Changing an antibody Fv against a molybdenum cofactor carrier from Actinomycetes

Target sequence: MRRIHRVVSGGQSGADRAGLDAAVAAGVEYGGWCPAGGWAEDYPCAPGLLADYPGLREAPGSDPSLRTYLNVRDSHATLIIGDQGVRHGNWCSPGTDLTIRTAGALGRPLLRDSGDPAEVERWLSGLGYQLTLNVAGPRESEQPGLYERARVVLGALLGHS

Starting Fv, numbered sequentially along each chain: VH: EVQLVESGGGLVQPGRSLRLSCAASGFTFSDYAMHWARQVPGKGLEWVSGINPGGDSTEYADSVKGRFAMSRDNAKNSLYLEMNSLRTEDTALYYCAKDLGGGGGTYAYVMDVWGQGTTVTVSS VL: DIQMTQSPSSLSASVGDRVTITCRASQSILDLLSWYQQKPGKAPKLLINSASTLQSGVPPWFSGSGSGTDFTLTISSLQPEDFATYYCQQFLKNPLTFGQGTKVEIK

Backbone model:
Amino acid sequence: MRRIHRVVSGGQSGADRAGLDAAVAAGVEYGGWCPAGGWAEDYPCAPGLLADYPGLREAPGSDPSLRTYLNVRDSHATLIIGDQGVRHGNWCSPGTDLTIRTAGALGRPLLRDSGDPAEVERWLSGLGYQLTLNVAGPRESEQPGLYERARVVLGALLGHS
Amino acid sequence: EVQLVESGGGLVQPGRSLRLSCAASGFTFSDYAMHWARQVPGKGLEWVSGINPGGDSTEYADSVKGRFAMSRDNAKNSLYLEMNSLRTEDTALYYCAKDLGGGGGTYAYVMDVWGQGTTVTVSS
Amino acid sequence: DIQMTQSPSSLSASVGDRVTITCRASQSILDLLSWYQQKPGKAPKLLINSASTLQSGVPPWFSGSGSGTDFTLTISSLQPEDFATYYCQQFLKNPLTFGQGTKVEIK
Repeated sequence: MRRIHRVVSGGQSGADRAGLDAAVAAGVEYGGWCPAGGWAEDYPCAPGLLADYPGLREAPGSDPSLRTYLNVRDSHATLIIGDQGVRHGNWCSPGTDLTIRTAGALGRPLLRDSGDPAEVERWLSGLGYQLTLNVAGPRESEQPGLYERARVVLGALLGHS
Repeated sequence: EVQLVESGGGLVQPGRSLRLSCAASGFTFSDYAMHWARQVPGKGLEWVSGINPGGDSTEYADSVKGRFAMSRDNAKNSLYLEMNSLRTEDTALYYCAKDLGGGGGTYAYVMDVWGQGTTVTVSS
Repeated sequence: DIQMTQSPSSLSASVGDRVTITCRASQSILDLLSWYQQKPGKAPKLLINSASTLQSGVPPWFSGSGSGTDFTLTISSLQPEDFATYYCQQFLKNPLTFGQGTKVEIK
């Protein structure tokens, strides 16, 4: 029985994309809500993300906030990967702020990754098995190198599940 | 029981400064974002500012930005609002409020517990 | 900023009546809307989180519904203690914004 059964994200560059790609590489189901038209910063034209990630579902609008809300709602837990001051409560990124607000309002477990894989594993072990994990974080353009860092974290995490 | 007690209100002239305090008890103060809101007598509610659990990130309504400074002292379970360059339109009952979200670094920007408020009157 | 418009601004009703208050957002706010009750001389009290979730201790004759731009607070059987002003608030984006309030008076 796997700890993480399914990974969801909005498909955006950076942490979101790494979540989808890490799931595929580990043979874990992926999904999640993306903006209508499949928009991401590196997929500006429809069908966007859906050309490469047909497992995603279009939110009923193109506003990224809608798919952010839906991915928190439709998951058991949210892992934020990125460190642009997020751990210290400096939440300048609108997408990360919305993720945290939604998790707080809905009472969903949320962890901001500290860079310590043991912390993530301890957190998940308290939540159970067959989890749908939402992966969130800044865009790659906001934090260059984030995709590769998230791939390392999630590769380790999904390899141990 | 969660309790929030505001103090420091009073009558001040336009252009002057005033500092509000809020003493918190009955919860782990450092785990929660906190807010200030205000209400002109007989009128509706207006959000003024919010501060994250760590105290290092603040947000303000446009009407007070650059004039008000929000801070917290987690060791003393205290929230502060420094109000500078006060205007007559800042006259209101000021509330301290606890954020609904907490623990695990979350916040909601939904205010689940409010204090009784402290009155600020800005008048010549 | 996201503007919140409540309707009506005031109403009078009898004990036992069904009361409906509406709140409209100037843009979609998903389900990220809260409702507050404020009795005369008292601080606001959170009634409903995220459009429809009743807070602990809130009487069961309150309910919330809606999503996107149109939201409703319903009092299915008005009680004497429900005479108050009701506010909606969006929490999708800063600045947080409230509706102008709906005063409910007992006839």

All structures and binding outcomes here are computational estimates, and none has been measured.

The first trial combines heavy-chain S57→D with light-chain L92→T and N94→L. In silico, affinity falls far below that of the parent, which is the best design so far and here the starting one. In the parent, S57 grazes the target's G89–W91 loop, L92 rests against target L98, and N94 hydrogen-bonds to target R101. The variant has no reliable modelled pose, so its contacts are unknown. Leucine's side chain cannot make asparagine's hydrogen bond, but the three mutations cannot be judged separately. All are discarded.

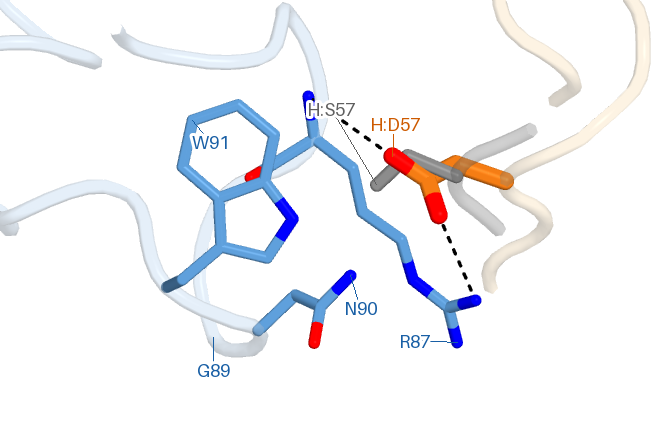
Heavy-chain S57→D near target G89, N90 and W91, with the old side chain in gray, the new one in orange and target residues in blue. These views use one predicted model apiece and draw its polar contacts as dashes; the text follows the consensus of the predictions, so the two can differ.

The next trial is heavy-chain Y109→M, in CDR-H3. The binder bearing it is predicted to outperform the parent. Tyrosine and methionine both lie against target R101, so the contacts alone do not explain the gain. A slimmer, flexible side chain may leave more room around the arginine than a rigid ring does. This variant becomes the parent.

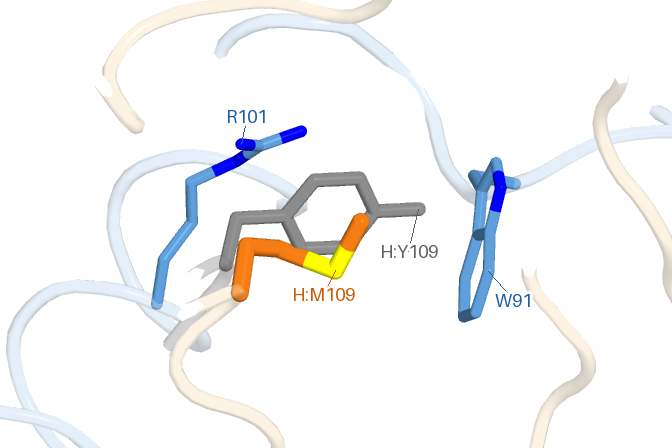
Heavy-chain Y109→M with target W91 and R101.

With light-chain N94→F, in CDR-L3, the modelled bond with the target is much weaker than in the parent. Phenylalanine gives up the hydrogen bond to target R101 and leans on target W91 instead. Heavy-chain N52 and S57 gain hydrogen bonds to the target's G89–W91 loop, but these do not rescue the design. Arginine donates hydrogen bonds and asparagine's amide oxygen accepts them, a pairing that aromatic packing apparently cannot replace here. N94 stays.

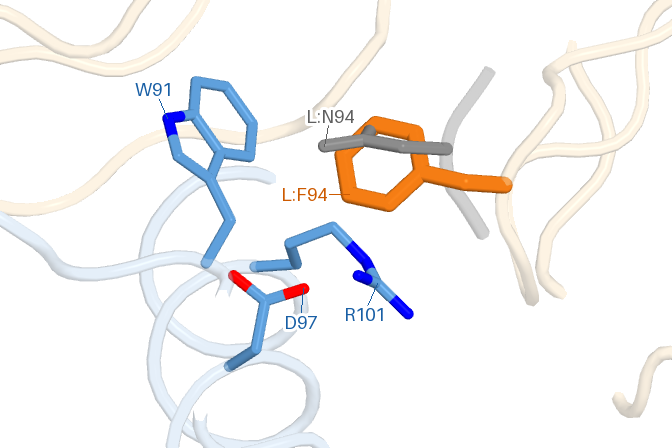
Light-chain N94→F with target W91, D97 and R101.

Light-chain N94→T tests the same position. Computed affinity declines sharply relative to the parent, and no dependable pose emerges. Threonine is polar, but its hydroxyl sits closer to the backbone than asparagine's amide, on a branched carbon. Together with the phenylalanine result, this suggests that pairing with target R101 takes both a suitable acceptor and the reach to place it. N94 is again retained.

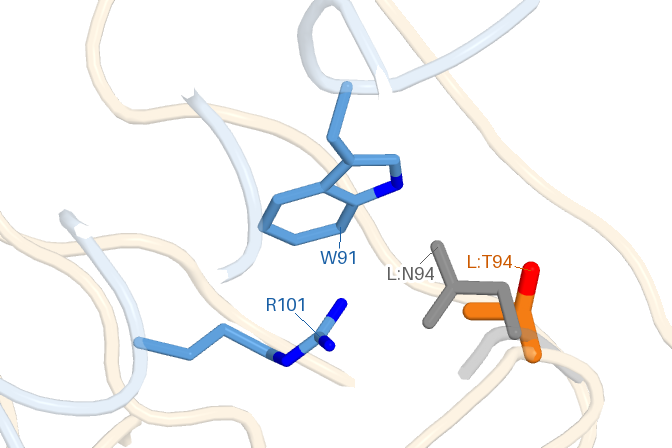
Light-chain N94→T with target W91 and R101.

Heavy-chain M109→G is then paired with light-chain L92→I. This binder is predicted to do better than the parent. Glycine only brushes target R101, where methionine pressed against it, while neighbouring heavy-chain A108 gains a backbone hydrogen bond to that arginine. Isoleucine keeps leucine's light contact with target L98 and R101 and also skims D97. Less bulk at position 109 may let CDR-H3 settle against the target helix, which would fit the earlier gain with methionine, although neither mutation is tested alone. Both are carried forward.

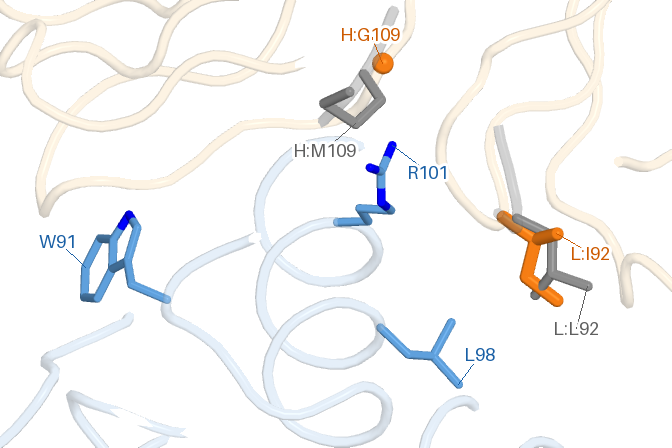
Light-chain L92→I and heavy-chain M109→G with target W91, L98 and R101.

In the variant with heavy-chain Y107→I and light-chain F91→I, predicted binding is far weaker than in the parent. Y107 hydrogen-bonds to target D97 and lies across D97, I100 and R101. Isoleucine keeps the I100 packing and makes a backbone hydrogen bond with R101, but has no hydroxyl for the aspartate. Light-chain I91 retains the backbone hydrogen bond to target R101 but loses phenylalanine's packing on A105. The hydrogen bond from heavy-chain A108 also goes, and light-chain L30 leaves target S65 and L98. Branched aliphatic side chains seem poor substitutes for one or both rings, and the parent stands.

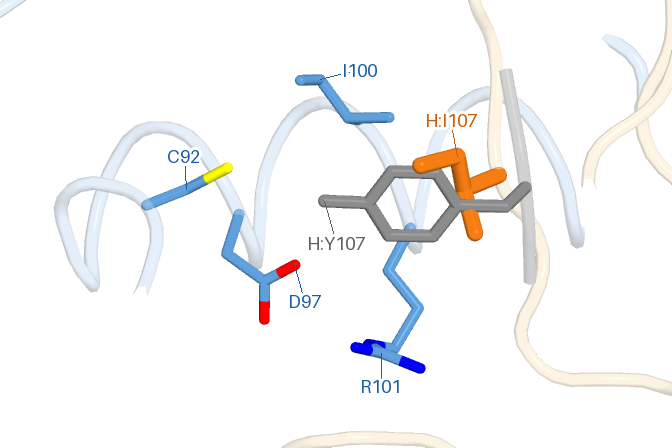
Heavy-chain Y107→I with target C92, D97, I100 and R101.

Next comes light-chain D31→E, in CDR-L1. In silico, its affinity is on par with the parent's. Both acids hydrogen-bond to target Y69 and sit against it, so the extra methylene appears to be accommodated without adding anything. D31 is kept.

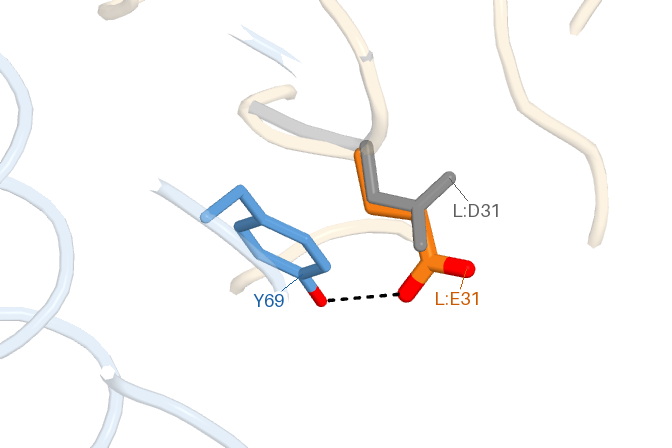
Light-chain D31→E with target Y69.

The following trial makes three heavy-chain mutations, E59→S, G104→Y and G105→W. The resulting binder is predicted to perform much like the parent. In CDR-H2, position 59 shifts its contact from target N90 to W91, while S57 loses its packing on W91. In CDR-H3, G104 just reaches target L110, and the tyrosine replacing it finds no lasting partner. Tryptophan at 105 trades glycine's backbone hydrogen bond to target R112 for packing on L111 and R112. Gains and losses may cancel, and none of the three is adopted.

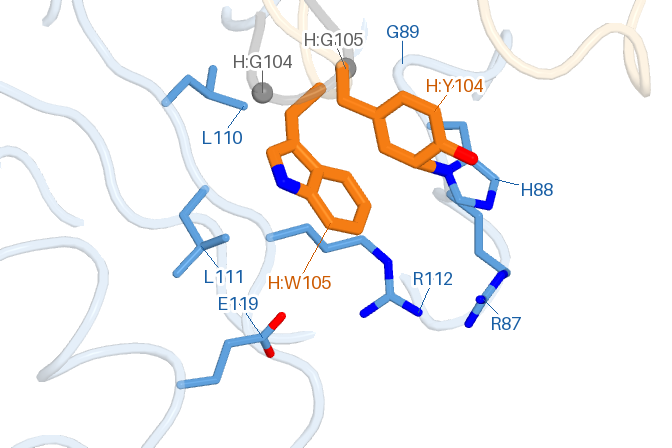
Heavy-chain G105→W and G104→Y with target R87–G89, L110–R112 and E119.

With heavy-chain N52→E, in CDR-H2, the computed bond with the target is about as strong as in the parent. Asparagine makes only a glancing contact with target W91, whereas glutamate forms a salt bridge with target R112. The charges match, but an ion pair must repay the cost of stripping water from both partners, which may be why it brings no clear gain by itself. The parent is unchanged.

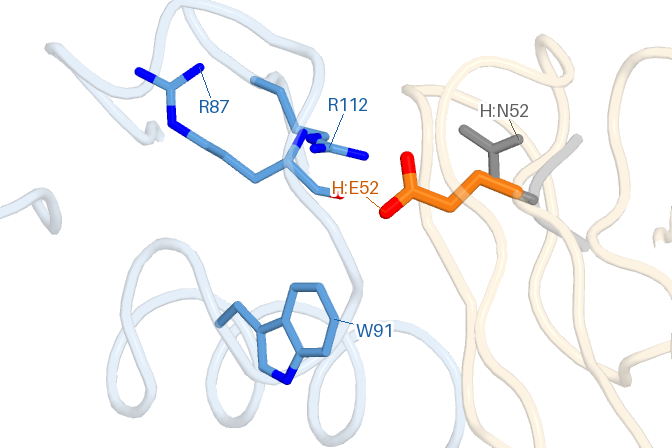
Heavy-chain N52→E with target R87, W91 and R112.

Heavy-chain N52→R is tried together with heavy-chain G101→E. Predicted affinity drops steeply from the parent's. Arginine lies against target W91 and hydrogen-bonds to its backbone, but brings a positive charge close to target R112. In CDR-H3, glutamate presses on target G104, which glycine scarcely meets. The light chain also loosens: L30 leaves target L98, L32 leaves Y69, and F91 loses its backbone hydrogen bond to R101. Charge repulsion, a disturbed CDR-H3 or both could be responsible. Neither mutation is kept.

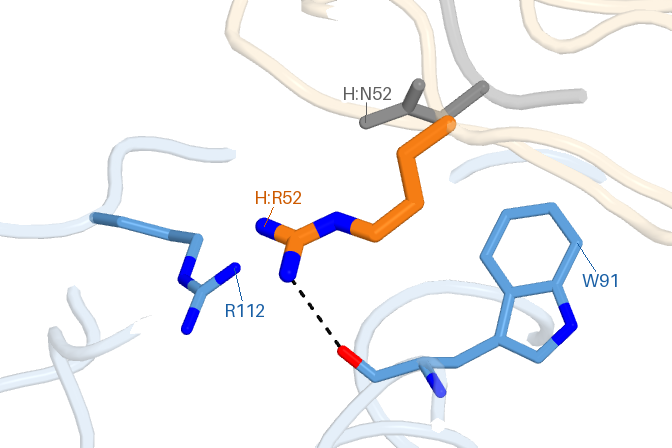
Heavy-chain N52→R with target W91 and R112.

Another trial joins heavy-chain G104→Y with heavy-chain Y107→S. In the model, this binder badly underperforms the parent. The tyrosine at 104 now contacts target L110, L111 and W123. Serine at 107, however, loses the hydrogen bond to target D97 and hardly reaches I100 and R101. Heavy-chain A108 also loses its hydrogen bond to target R101, and S57 its packing on W91. Since G104→Y was tolerated in an earlier combination, Y107→S is the likelier cause: serine has a hydroxyl, but no ring to carry it to the aspartate or cover the helix. Both are dropped.

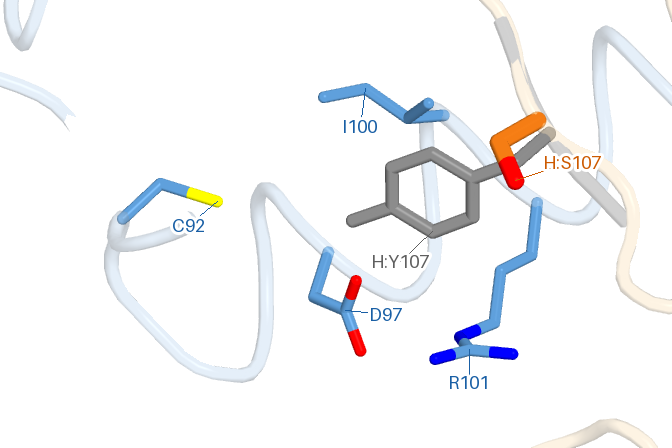
Heavy-chain Y107→S with target C92, D97, I100 and R101.

Three adjacent heavy-chain positions in CDR-H2 change next, with G50→A, I51→W and N52→E. The predicted bond with the target is stronger than in the parent. Alanine adds a methyl group against target W91, where glycine had no stable contact. Glutamate forms the salt bridge with target R112 and now also lies against W91. Position 51 has no persistent target contact before or after. In CDR-H3, Y107 gains a hydrogen bond to target W91, and T106 moves from target L110 to A103. Because N52→E alone made little difference, the gain probably needs one or both neighbouring mutations, perhaps through a closer fit around the target's tryptophan. All three enter the new parent.

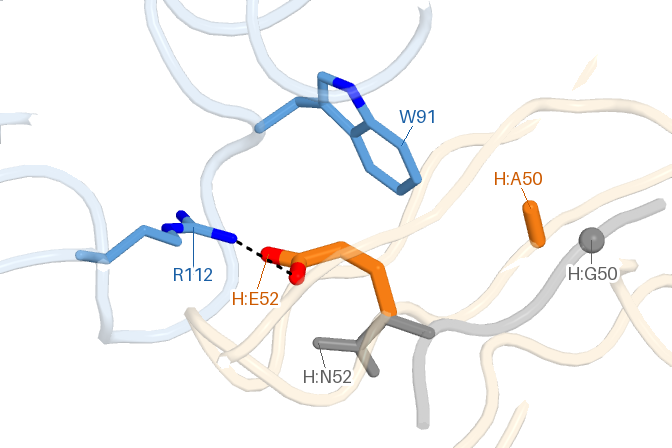
Heavy-chain N52→E and G50→A with target W91 and R112.

Light-chain D31→N removes a negative charge from CDR-L1. Its computed affinity is level with the parent's. Asparagine preserves the hydrogen bond to target Y69 and adds packing against it, while heavy-chain T58 gains a backbone hydrogen bond with target G89. As aspartate, glutamate and asparagine all serve, this position seems to need no charge to pair with the tyrosine. D31 remains.

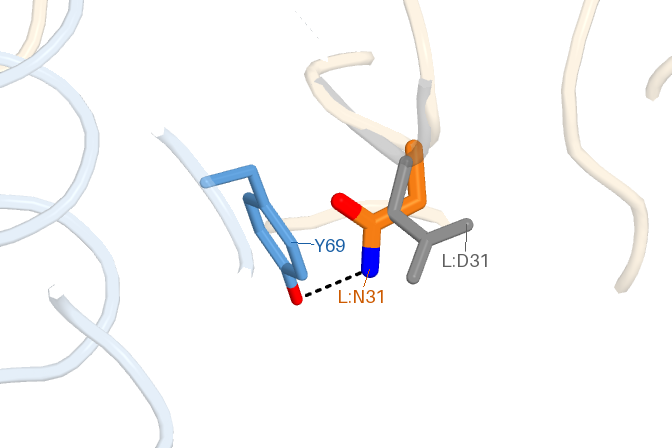
Light-chain D31→N with target Y69.

The binder bearing light-chain L32→F, one position along, is expected to perform like the parent. Leucine sits against target Y69, and the larger ring extends the contact to L98, R101 and T102. Heavy-chain Y107 also gains a backbone hydrogen bond with target R101. However, light-chain L30 loses its packing on target L66 and Y69, so the ring may gain surface at its neighbour's expense. L32 is retained.

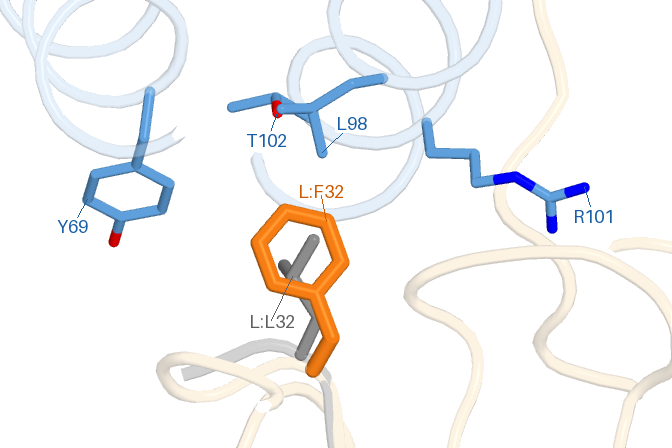
Light-chain L32→F with target Y69, L98, R101 and T102.

With heavy-chain T106→S and light-chain L32→T and S50→G, modelled binding is much weaker than in the parent. Before the change, T106 rests on target A103, L32 rests on Y69, and S50 in CDR-L2 grazes A105. Each replacement is smaller, so lost packing is a plausible cause, but the variant yields no trustworthy pose to check this against. The parent is kept.

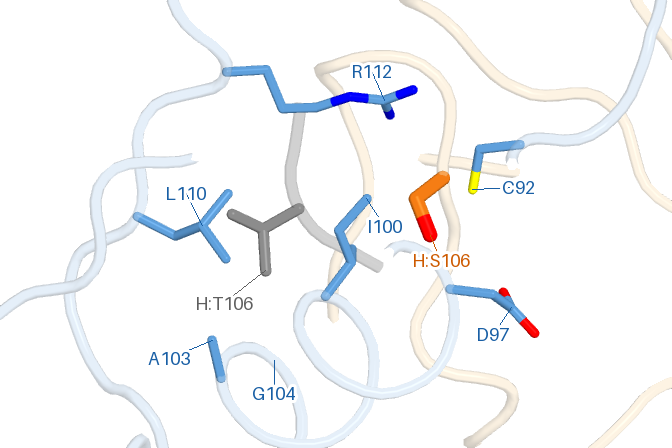
Heavy-chain T106→S, with the variant laid onto the parent's pose, near target I100, A103, G104 and L110.

Heavy-chain S57→T and Y107→D are combined with light-chain F91→I. In silico, affinity declines greatly relative to the parent, and the variant cannot be placed on the target with confidence. In the parent, S57 hydrogen-bonds to the backbone of target N90 and touches W91, while F91 covers target A105. Y107 hydrogen-bonds to target W91 and D97 and packs against both, as well as I100 and R101. Aspartate would remove that ring and could put a negative charge near D97. This fits the other losses involving Y107, though that position is never changed alone. None of these mutations is adopted.

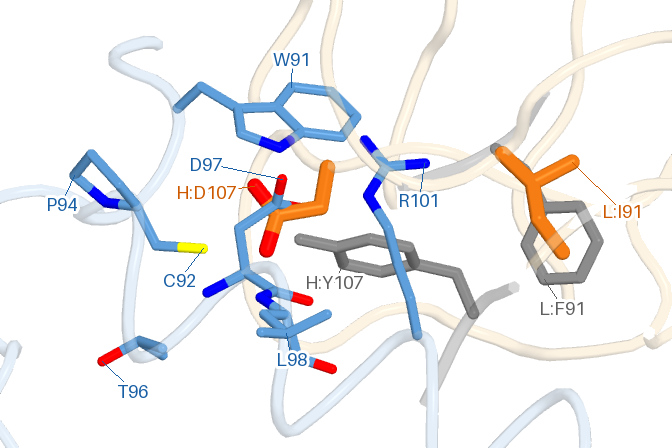
Heavy-chain Y107→D and light-chain F91→I, with the variant laid onto the parent's pose, near target W91, D97, L98 and R101.

The best design overall carries heavy-chain G50→A, I51→W, N52→E and Y109→G (by way of methionine), plus light-chain L92→I. It is predicted to bind far better than the starting Fv, with a confidently modelled interface.

Final sequence: VH: EVQLVESGGGLVQPGRSLRLSCAASGFTFSDYAMHWARQVPGKGLEWVSAWEPGGDSTEYADSVKGRFAMSRDNAKNSLYLEMNSLRTEDTALYYCAKDLGGGGGTYAGVMDVWGQGTTVTVSS VL: DIQMTQSPSSLSASVGDRVTITCRASQSILDLLSWYQQKPGKAPKLLINSASTLQSGVPPWFSGSGSGTDFTLTISSLQPEDFATYYCQQFIKNPLTFGQGTKVEIK

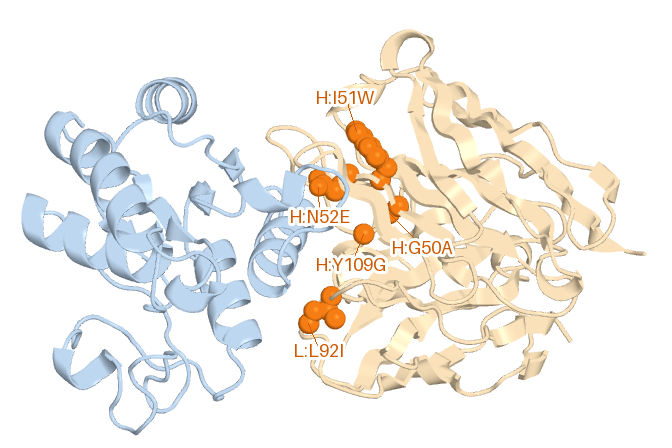
The final complex, with the target in pale blue, the binder in pale orange and side chains that differ from the start as orange spheres.

Against this target, the predictions favor an interface centred on its W91 loop and D97–A105 helix. Heavy-chain Y107 bridges the two with a ring and a hydroxyl, and light-chain N94 supplies an amide for target R101. Little bulk is favored at heavy-chain 109, leaving the backbone of A108 to bond with the same arginine. Light-chain I92 and F91 provide hydrophobic cover for target L98 and A105. In CDR-H2, the favored combination is A50, W51 and E52, with the alanine against target W91 and the acid facing R112. Around target Y69, light-chain 31 accepts an acid or an amide, and 32 accepts leucine or phenylalanine.

The predictions argue against replacing light-chain N94 and, less directly because other mutations came along, against losing the rings of heavy-chain Y107 or light-chain F91, placing a positive charge beside target R112, or shrinking several contact residues at once. They give no reason to add bulk simply to touch more of the target.